# Side-chain swaps in a minibinder against glutamine amidotransferase

The target, glutamine amidotransferase: MTQPRVLVVNNKTLSLPQLRKRFEDFGAATDVVSSTEVPAKLNGSHQAIVLSGTKVRAYDTEYYKPLIDLVMTSDVPVFGICGGMQIIAVSQGAELAEGQQRVGGHEAEVDKSEPLFTFVKPTVTVFHRHTLYLQAAPAGFRSIGRSDHAPVEFLRSDDGRIFGSQAHLEFRDDGREILRGFAQLFL

The starting minibinder: MKLTPEQEDELPHLLFEMDDNLKETVEKKNPKAFKEARSVLNEATVTLDAKEFLEKFSKVKSKYPAEISPIVKKNPKALDFFRKLSN

The predicted pose of the binder on its target:
């Protein structure tokens, strides 16, 4: 049985090694590309795509068009972390607004009926470091987690293929276990 | 060594702050110094080893003092945090 491979799209995140380590600890291999070097198609080379966080032009859909095209036309599971979620959501019509900076562990309520949350309790504590907030899930997506601070803590496409998290899931135990829930889709 | 929950949050936050300062002030001036310093920060996100971080970052500072000394001065809270953890 061939080891599953994850294409990690690095949007210049500091935490790239930790993000890779989480998927490698689950038994996947990881390959890294920059957002400007993504392939037009996977052609079976990778079983999942993960987008790192970024502050670089996070809502600039023209800049990210090749990445958005790959994400939206691929048939594999996709996960966007922080700015990675925002890139996907804005490309689909979501709005961002500046809010109070969140730093560190914060609680969120998650929908336990979602397979993504198989390995966590209904209340999770996840690591945040951001100032931009999605105002609502865009058309074709739904919020699957919330808090008093944000209407969209976790996001899923209606077809169940594309996910996002405002939190940096490469940190803390709950972050690991949510990513494990995602990894079930391709291990 | 186990980190407290507060330290688990503080450590990556301080690394991100240092990285923001490097991108802001060093990347354009000296891309090599930026890459070497950033590599130390990248490793620390995985190892969470304060002593190793301080040793490796000190070597980068010694190699590029003009570029890195201002980063140290801008981040006294970060360096103090790592020194306390290394003891």
């Amino acid at each position: 049985m061939t080891q599953p491979r994850v294409l990690v799209v690095n949007n210049k995140t500091l935490s790239l090694p930790q993000l890779r380590k989480r998927f490698e600890d689950f038994g996947a291999a990881t390959d890294v590309v920059s957002s400007t070097e993504v392939p037009a198609k996977l052609n079976g080379s990778h079983q999942a795509i993960v987008l790192s966080g970024t502050k670089v032009r996070a809502y600039d859909t023209e800049y990210y068009k090749p990445l958005i095209d790959l994400v939206m036309t691929s048939d594999v599971p996709v996960f966007g972390i922080c700015g990675g979620m925002q890139i996907i959501a804005v490309s689909q019509g979501a709005e961002l607004a500046e809010g109070q900076q969140r730093v560190g562990g914060h609680e969120a309520e998650v929908d336990k009926s979602e397979p993504l949350f198989t390995f966590v309790k209904p209340t999770v504590t996840v690591f945040h470091r951001h100032t931009l907030y999605l105002q609502a899930a865009p058309a074709g997506f739904r919020s699957i987690g919330r808090s008093d601070h944000a209407p969209v803590e976790f996001l899923r496409s209606d077809d169940g293929r594309i996910f996002g998290s405002q939190a940096h899931l490469e940190f803390r135990d709950d972050g690991r276990e949510i990513l494990r829930g995602f990894a079930q889709l391709f291990l | 060594m186990k980190l407290t929950p507060e330290q688990e949050d503080e450590l990556p936050h301080l690394l991100f702050e240092m990285d923001d300062n490097l991108k802001e002030t060093v990347e354009k001036k000296n891309p090599k110094a930026f890459k070497e310093a950033r590599s130390v920060l990248n490793e620390a996100t995985v190892t969470l080893d304060a002593k190793e971080f301080l040793e490796k970052f000190s070597k980068v500072k010694s190699k590029y003092p003009a570029e890195i000394s201002p980063i140290v001065k801008k981040n006294p809270k970060a360096l103090d945090f790592f020194r306390k953890l290394s003891n």

All structures and binding outcomes here were predicted by computation, and none was measured in an experiment.

## D to E at position 19

The binder's D19 rested against target L14. Changing it to E decreased the predicted affinity. E19 still touched L14, and binder R38 gained a hydrogen bond to the backbone of target T13, so the contacts did not explain the loss.

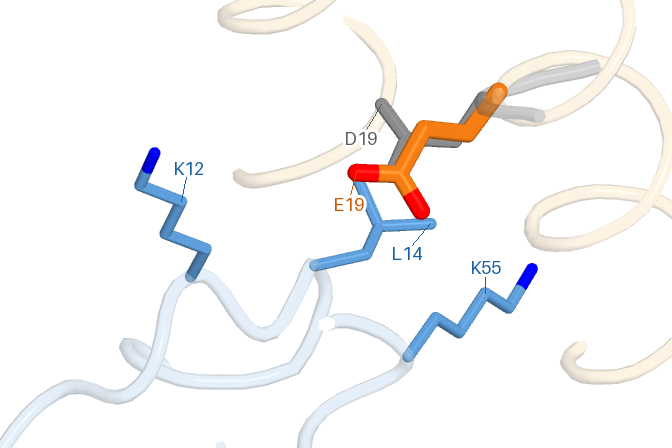
D to E at position 19, with the old side chain in gray, the new one in orange and target K12, L14 and K55 in blue. Dashes in these pictures mark polar contacts in a single prediction; the text follows the consensus of the predictions, so the two can differ.

## N to Q at position 42

On the binder's second helix, N42 hydrogen-bonded to the backbone of target L14 and leaned on target P17. The mutant carrying Q outperformed the starting design in predicted binding and became the best design so far. Q42 kept those contacts, packed against L14 and added a hydrogen bond to the backbone of target T13. The extra methylene probably let the amide reach more of this loop.

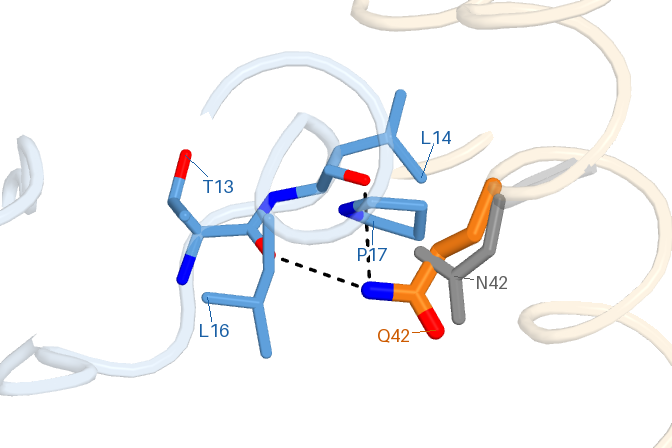
N to Q at position 42, beside target T13, L14, L16 and P17.

## D to L at position 9 and T to E at position 45

Binder D9 lay against target G104 and F127, hydrogen-bonded to the G105 backbone and formed a salt bridge with R172. Binder T45 touched target L14 and F171. Under these swaps, predicted affinity fell sharply. The mutant could not be placed reliably on the target. Leucine cannot make aspartate's polar bonds, and glutamate would bring charge to a hydrophobic patch, so either could have been responsible.

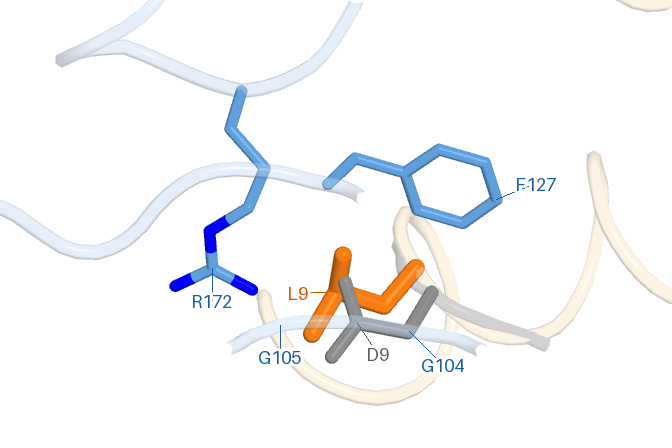
D to L at position 9, overlaid on the earlier design's pose near target G104, G105, F127 and R172.

## H to E at position 13 and D to Q at position 19

On the binder's first helix, H13 touched target V103 and hydrogen-bonded to target R129, while D19 met target L14. Against the best design so far, this mutant was predicted to bind far more weakly. E13 lay against target V103, G104 and F127 and bonded to the G104 backbone instead of R129. Q19 stayed on L14, and binder D9 lost contact with F127. Losing the R129 bond may have mattered, but neither swap was tested alone.

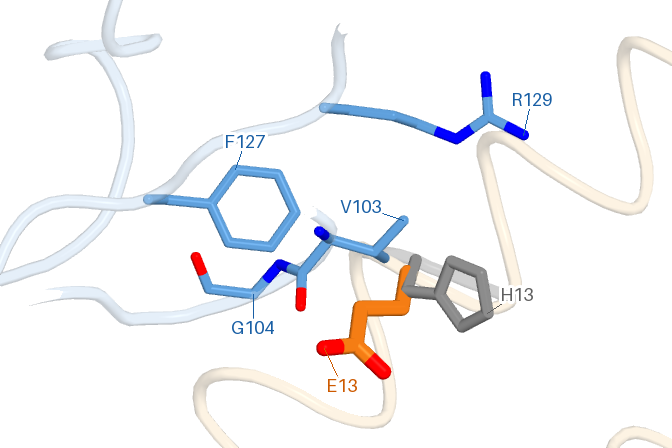
H to E at position 13, with target V103, G104, F127 and R129.

## E to D at position 17 and D to E at position 19

Binder E17 only grazed target R129, and binder D19 sat on target L14. The paired change lowered the computed affinity. D17 formed a salt bridge with R129 and E19 remained on L14, while binder D9 came away from target F127. Since E19 had already been unfavorable alone, it may have outweighed any benefit from the new bridge.

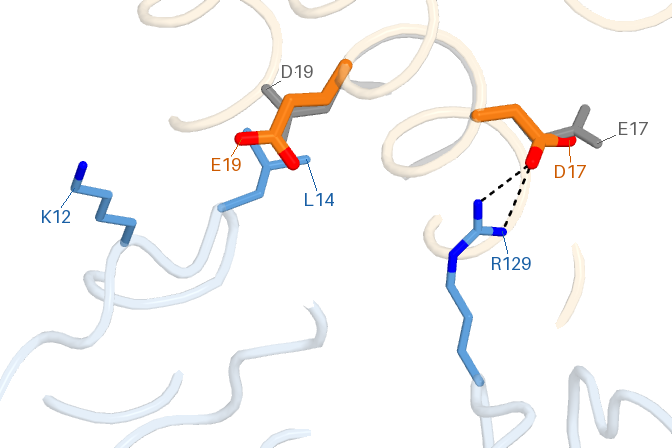
E to D at position 17 and D to E at position 19, near target K12, L14 and R129.

## E to Q at position 8

E8, on the binder's first helix, had no lasting contact with the target. Carrying Q there, the binder roughly matched the best design so far in predicted binding. Q8 just brushed target R172 and D173, probably too lightly to matter, and was not kept.

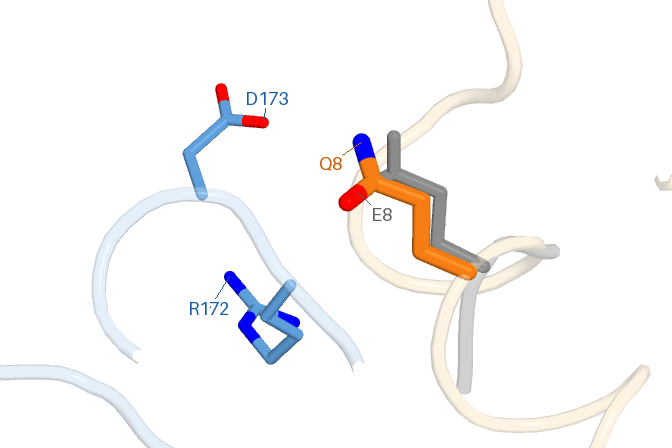
E to Q at position 8, beside target R172 and D173.

## P to I at position 12 and H to N at position 13

Binder P12 sat against target F127 and F171, and binder H13 engaged target V103 and R129. With both swaps, predicted affinity rose sharply, and both were carried forward. I12 met the same rings, while N13 kept the V103 contact and the R129 hydrogen bond. Isoleucine may have covered the aromatic surface better and, unlike proline, offered a backbone NH to the helix, though the gain belonged to the pair.

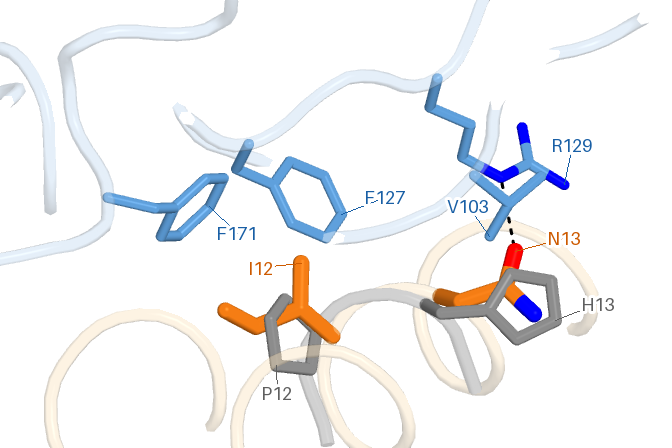
P to I at position 12 and H to N at position 13, with target V103, F127, R129 and F171.

## I to P at position 12 and N to H at position 21

Binder I12 covered target F127 and F171, whereas N21, further along the same helix, had no regular partner. Compared with the new best design, the mutant was predicted to bind far more weakly. P12 still touched both rings, H21 stayed clear, and binder E8 came close to the like-charged target D173. Poorer packing by proline and that repulsion were plausible causes, although H21 could not be excluded.

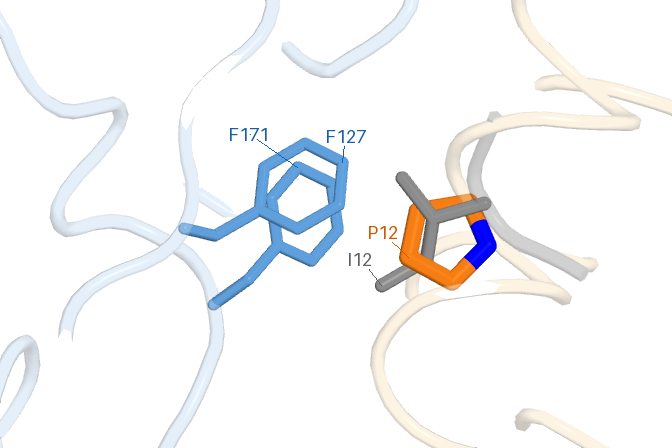
I to P at position 12, against target F127 and F171.

## R to K at position 83

R83 lay on the binder's fifth helix, without a persistent target contact. Swapping it for K left the predicted affinity essentially unaltered. Lysine preserved the charge and likewise stayed off the interface, so it probably had little to change. R83 was retained.

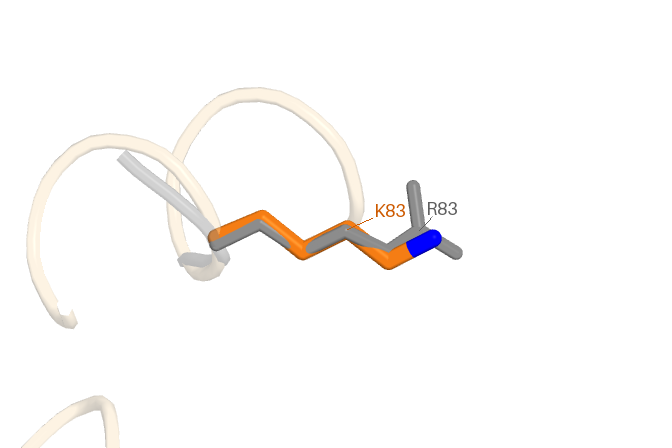
R to K at position 83, with no target residue near enough to draw.

## Q to N at position 42 and P to K at position 76

Binder Q42 bonded to the backbone of target T13 and L14, while P76, on the binder's fifth helix, lay outside the interface. The double mutant was about level with the best design so far in modelled binding and was not adopted. N42 held the L14 bond and the contact with target P17 but lost the T13 bond. K76 found no partner, and binder T45 picked up target S15. Glutamine's earlier advantage may have been smaller in this background, or its loss offset by K76.

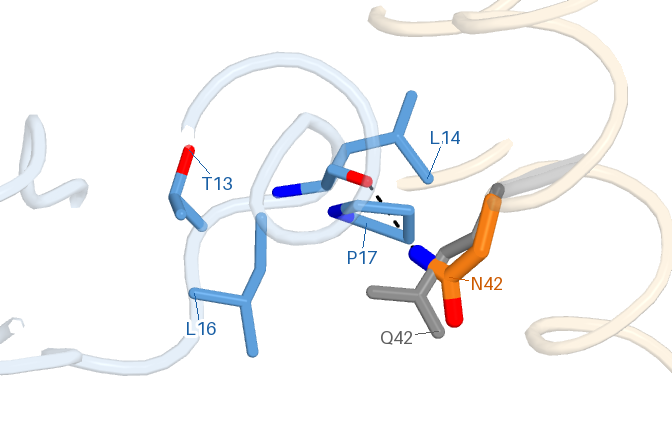
Q to N at position 42, beside target T13, L14, L16 and P17.

## R to W at position 38 and T to W at position 45

Binder R38 and T45 both touched target L14, with R38 also bonding to the backbone of target K12 and T45 meeting target F171. Under the two tryptophans, computed affinity dropped steeply. W38 lay across target K12, T13 and L14 without that bond, and W45 across target L14, S15 and F171. Binder K23 and E27 gained polar contacts with K12, but binder V46 lost target Q18 and K21. The added bulk probably shifted how the second helix sat.

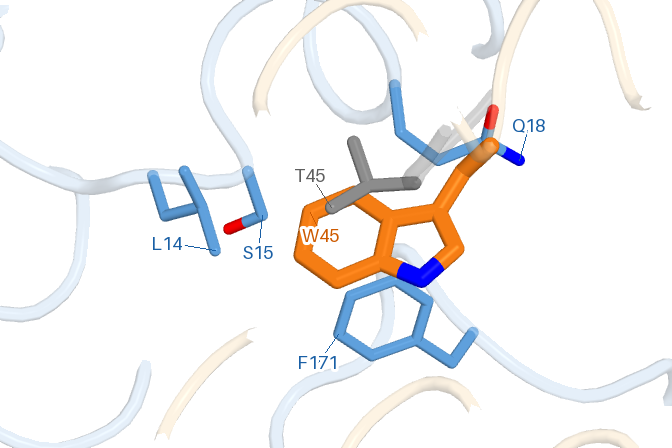
T to W at position 45, among target L14, S15, Q18 and F171.

## P to D at position 5 and R to K at position 38

Binder P5 scarcely reached target R172, and binder R38 engaged target K12 and L14. This mutant and the best design so far were predicted to bind about equally, and neither swap was kept. D5 formed a salt bridge with R172, to no evident benefit. K38 reproduced arginine's backbone bond and packing, suggesting that either long, basic side chain could serve.

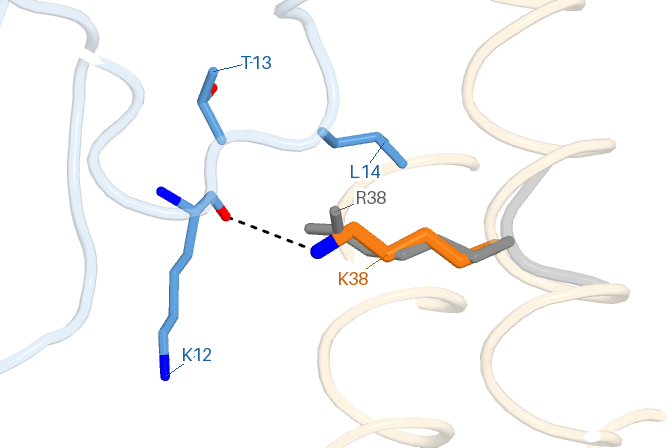
R to K at position 38, with target K12, T13 and L14.

## S to V at position 86

S86, near the binder's C terminus, made no consistent contact with the target. The change to V did not appreciably alter the expected affinity and was dropped. V86 also stayed off the target. Binder T45 gained target S15 and binder Q42 lost its bond to target T13, again hinting that this bond was dispensable.

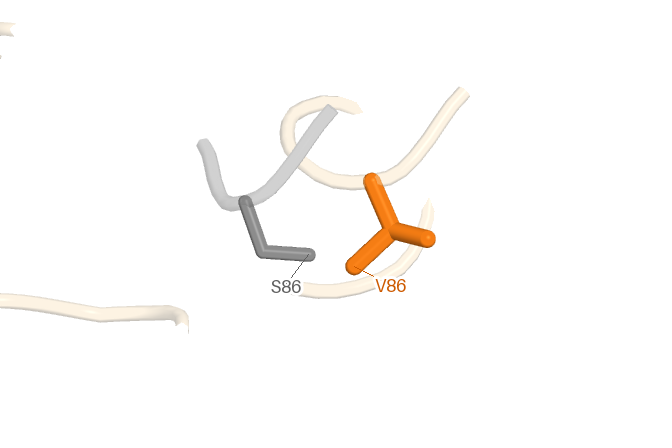
S to V at position 86, with the old binder overlaid on the new pose and no target residue close enough to show.

## D to E at position 9 and Q to N at position 42

Binder D9 engaged target G104, G105, F127 and R172, and binder Q42 held target T13, L14 and P17. The mutant fell far short of the best design so far in predicted binding. E9 kept all of aspartate's contacts, N42 lost the T13 backbone bond, and binder R38 gained one there. Because N42 had been tolerated in another pairing, suspicion fell on glutamate's extra length, though the contacts showed no clear defect.

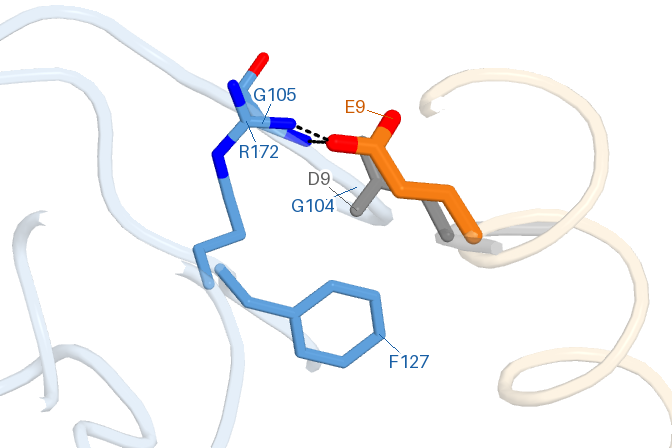
D to E at position 9, with target G104, G105, F127 and R172.

## T to V at position 45 and V to H at position 46

Binder T45 touched target L14 and F171, and binder V46 nestled against target P17, Q18 and K21. With these swaps, predicted affinity moved downward. V45 kept threonine's partners, while H46 hydrogen-bonded to Q18 and touched K21 but left P17. A compact hydrophobic residue may suit position 46 better, though losing the hydroxyl at 45 could also have contributed.

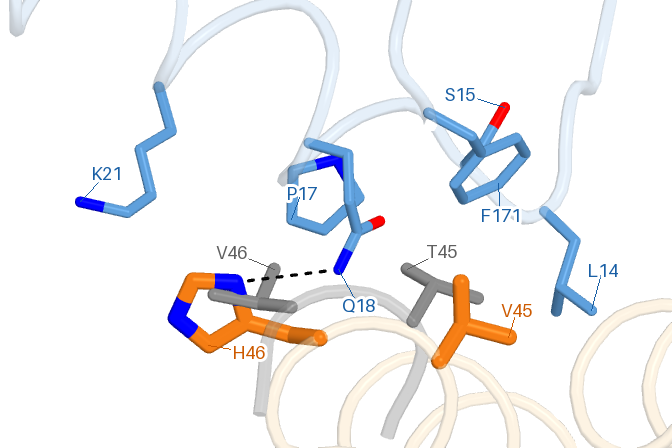
T to V at position 45 and V to H at position 46, near target L14, P17, Q18, K21 and F171.

## P to D at position 5

Binder P5, at the fringe of target R172, was now swapped alone. Set against the best design so far, the mutant was predicted to bind about the same, so proline stayed. D5 again packed against R172 and formed the salt bridge. At an interface edge, such a pair may only repay the cost of shedding water.

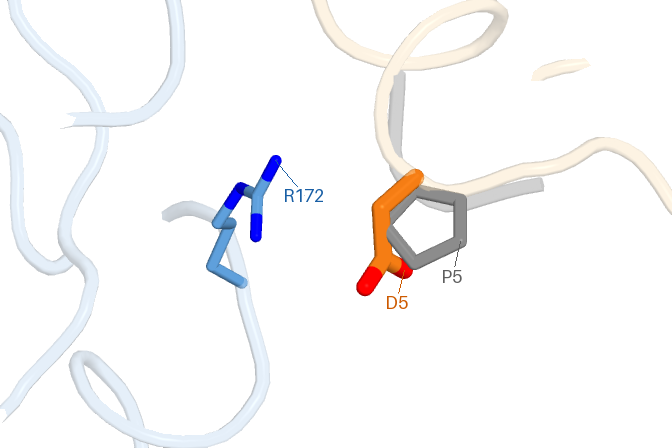
P to D at position 5, beside target R172.

## I to P at position 12 and S to D at position 58

Binder I12 lay on target F127 and F171, while S58, on the binder's third helix, had no stable target contact. Together the swaps reduced the modelled affinity. P12 met the same rings and D58 remained unengaged. Both returns to proline had now lost ground with different companion swaps, which pointed toward isoleucine without isolating its effect.

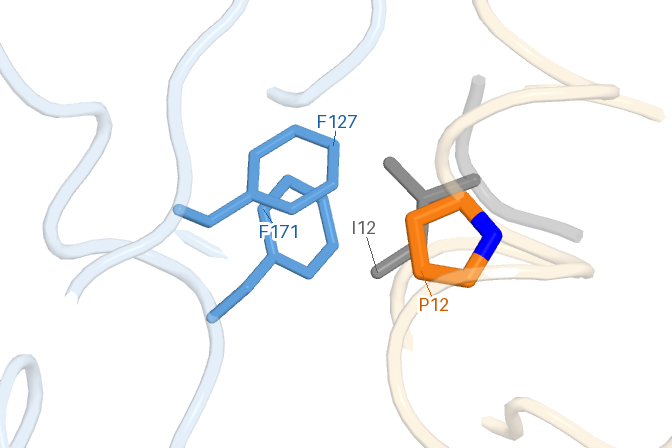
I to P at position 12, with target F127 and F171.

## D to W at position 20

Binder D20 formed salt bridges with target K55 and R129. The mutant bearing W roughly equalled the best design so far in predicted binding and was not taken forward. W20 gave up both bridges and lay against K55. Packing of the ring on lysine may have compensated, or the bridges may have contributed little.

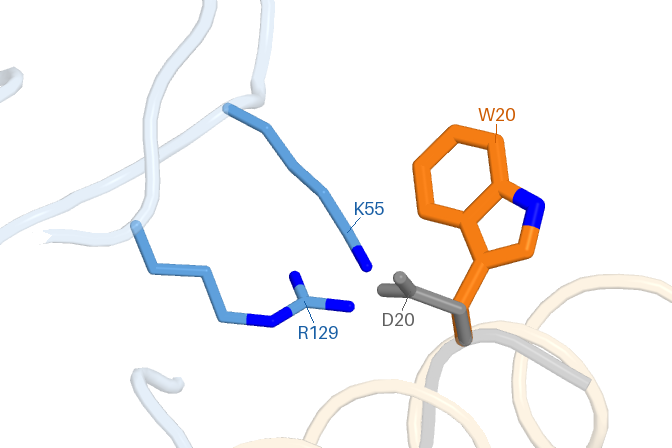
D to W at position 20, near target K55 and R129.

## The final design and what the predictions favor

The best design overall carried P to I at position 12, H to N at position 13 and N to Q at position 42. It was predicted to bind far better than the start, with a confidently modelled interface.

Its sequence: MKLTPEQEDELINLLFEMDDNLKETVEKKNPKAFKEARSVLQEATVTLDAKEFLEKFSKVKSKYPAEISPIVKKNPKALDFFRKLSN

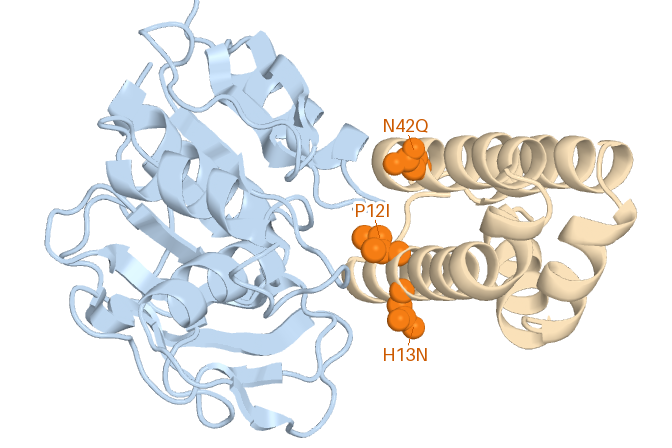
The final complex, with the target in pale blue, the binder in pale orange and the changed side chains as orange spheres.

On the binder's first helix, the predictions favor a short acid at position 9 for target R172 and the G105 backbone. They also favor a branched hydrophobic residue at 12 on target F127 and F171, together with a neutral hydrogen-bonding residue at 13 for target R129. Aspartate is preferred to glutamate at 19, while 20 need not be acidic.

On the second helix, they favor a long basic residue at 38 and an amide at 42, with glutamine the safer choice, both bonding to the target backbone between K12 and L14. Compact threonine and valine suit 45 and 46. Binder F16 and L41 complete the hydrophobic cover of target L14, though neither was varied.

The predictions argue against proline at 12 and against replacing D9, and also against acids at 13 or 45, tryptophans at 38 and 45, and histidine at 46, although all these cautions come from paired swaps. They give little reason to add salt bridges at the rim or to alter the binder's fifth helix.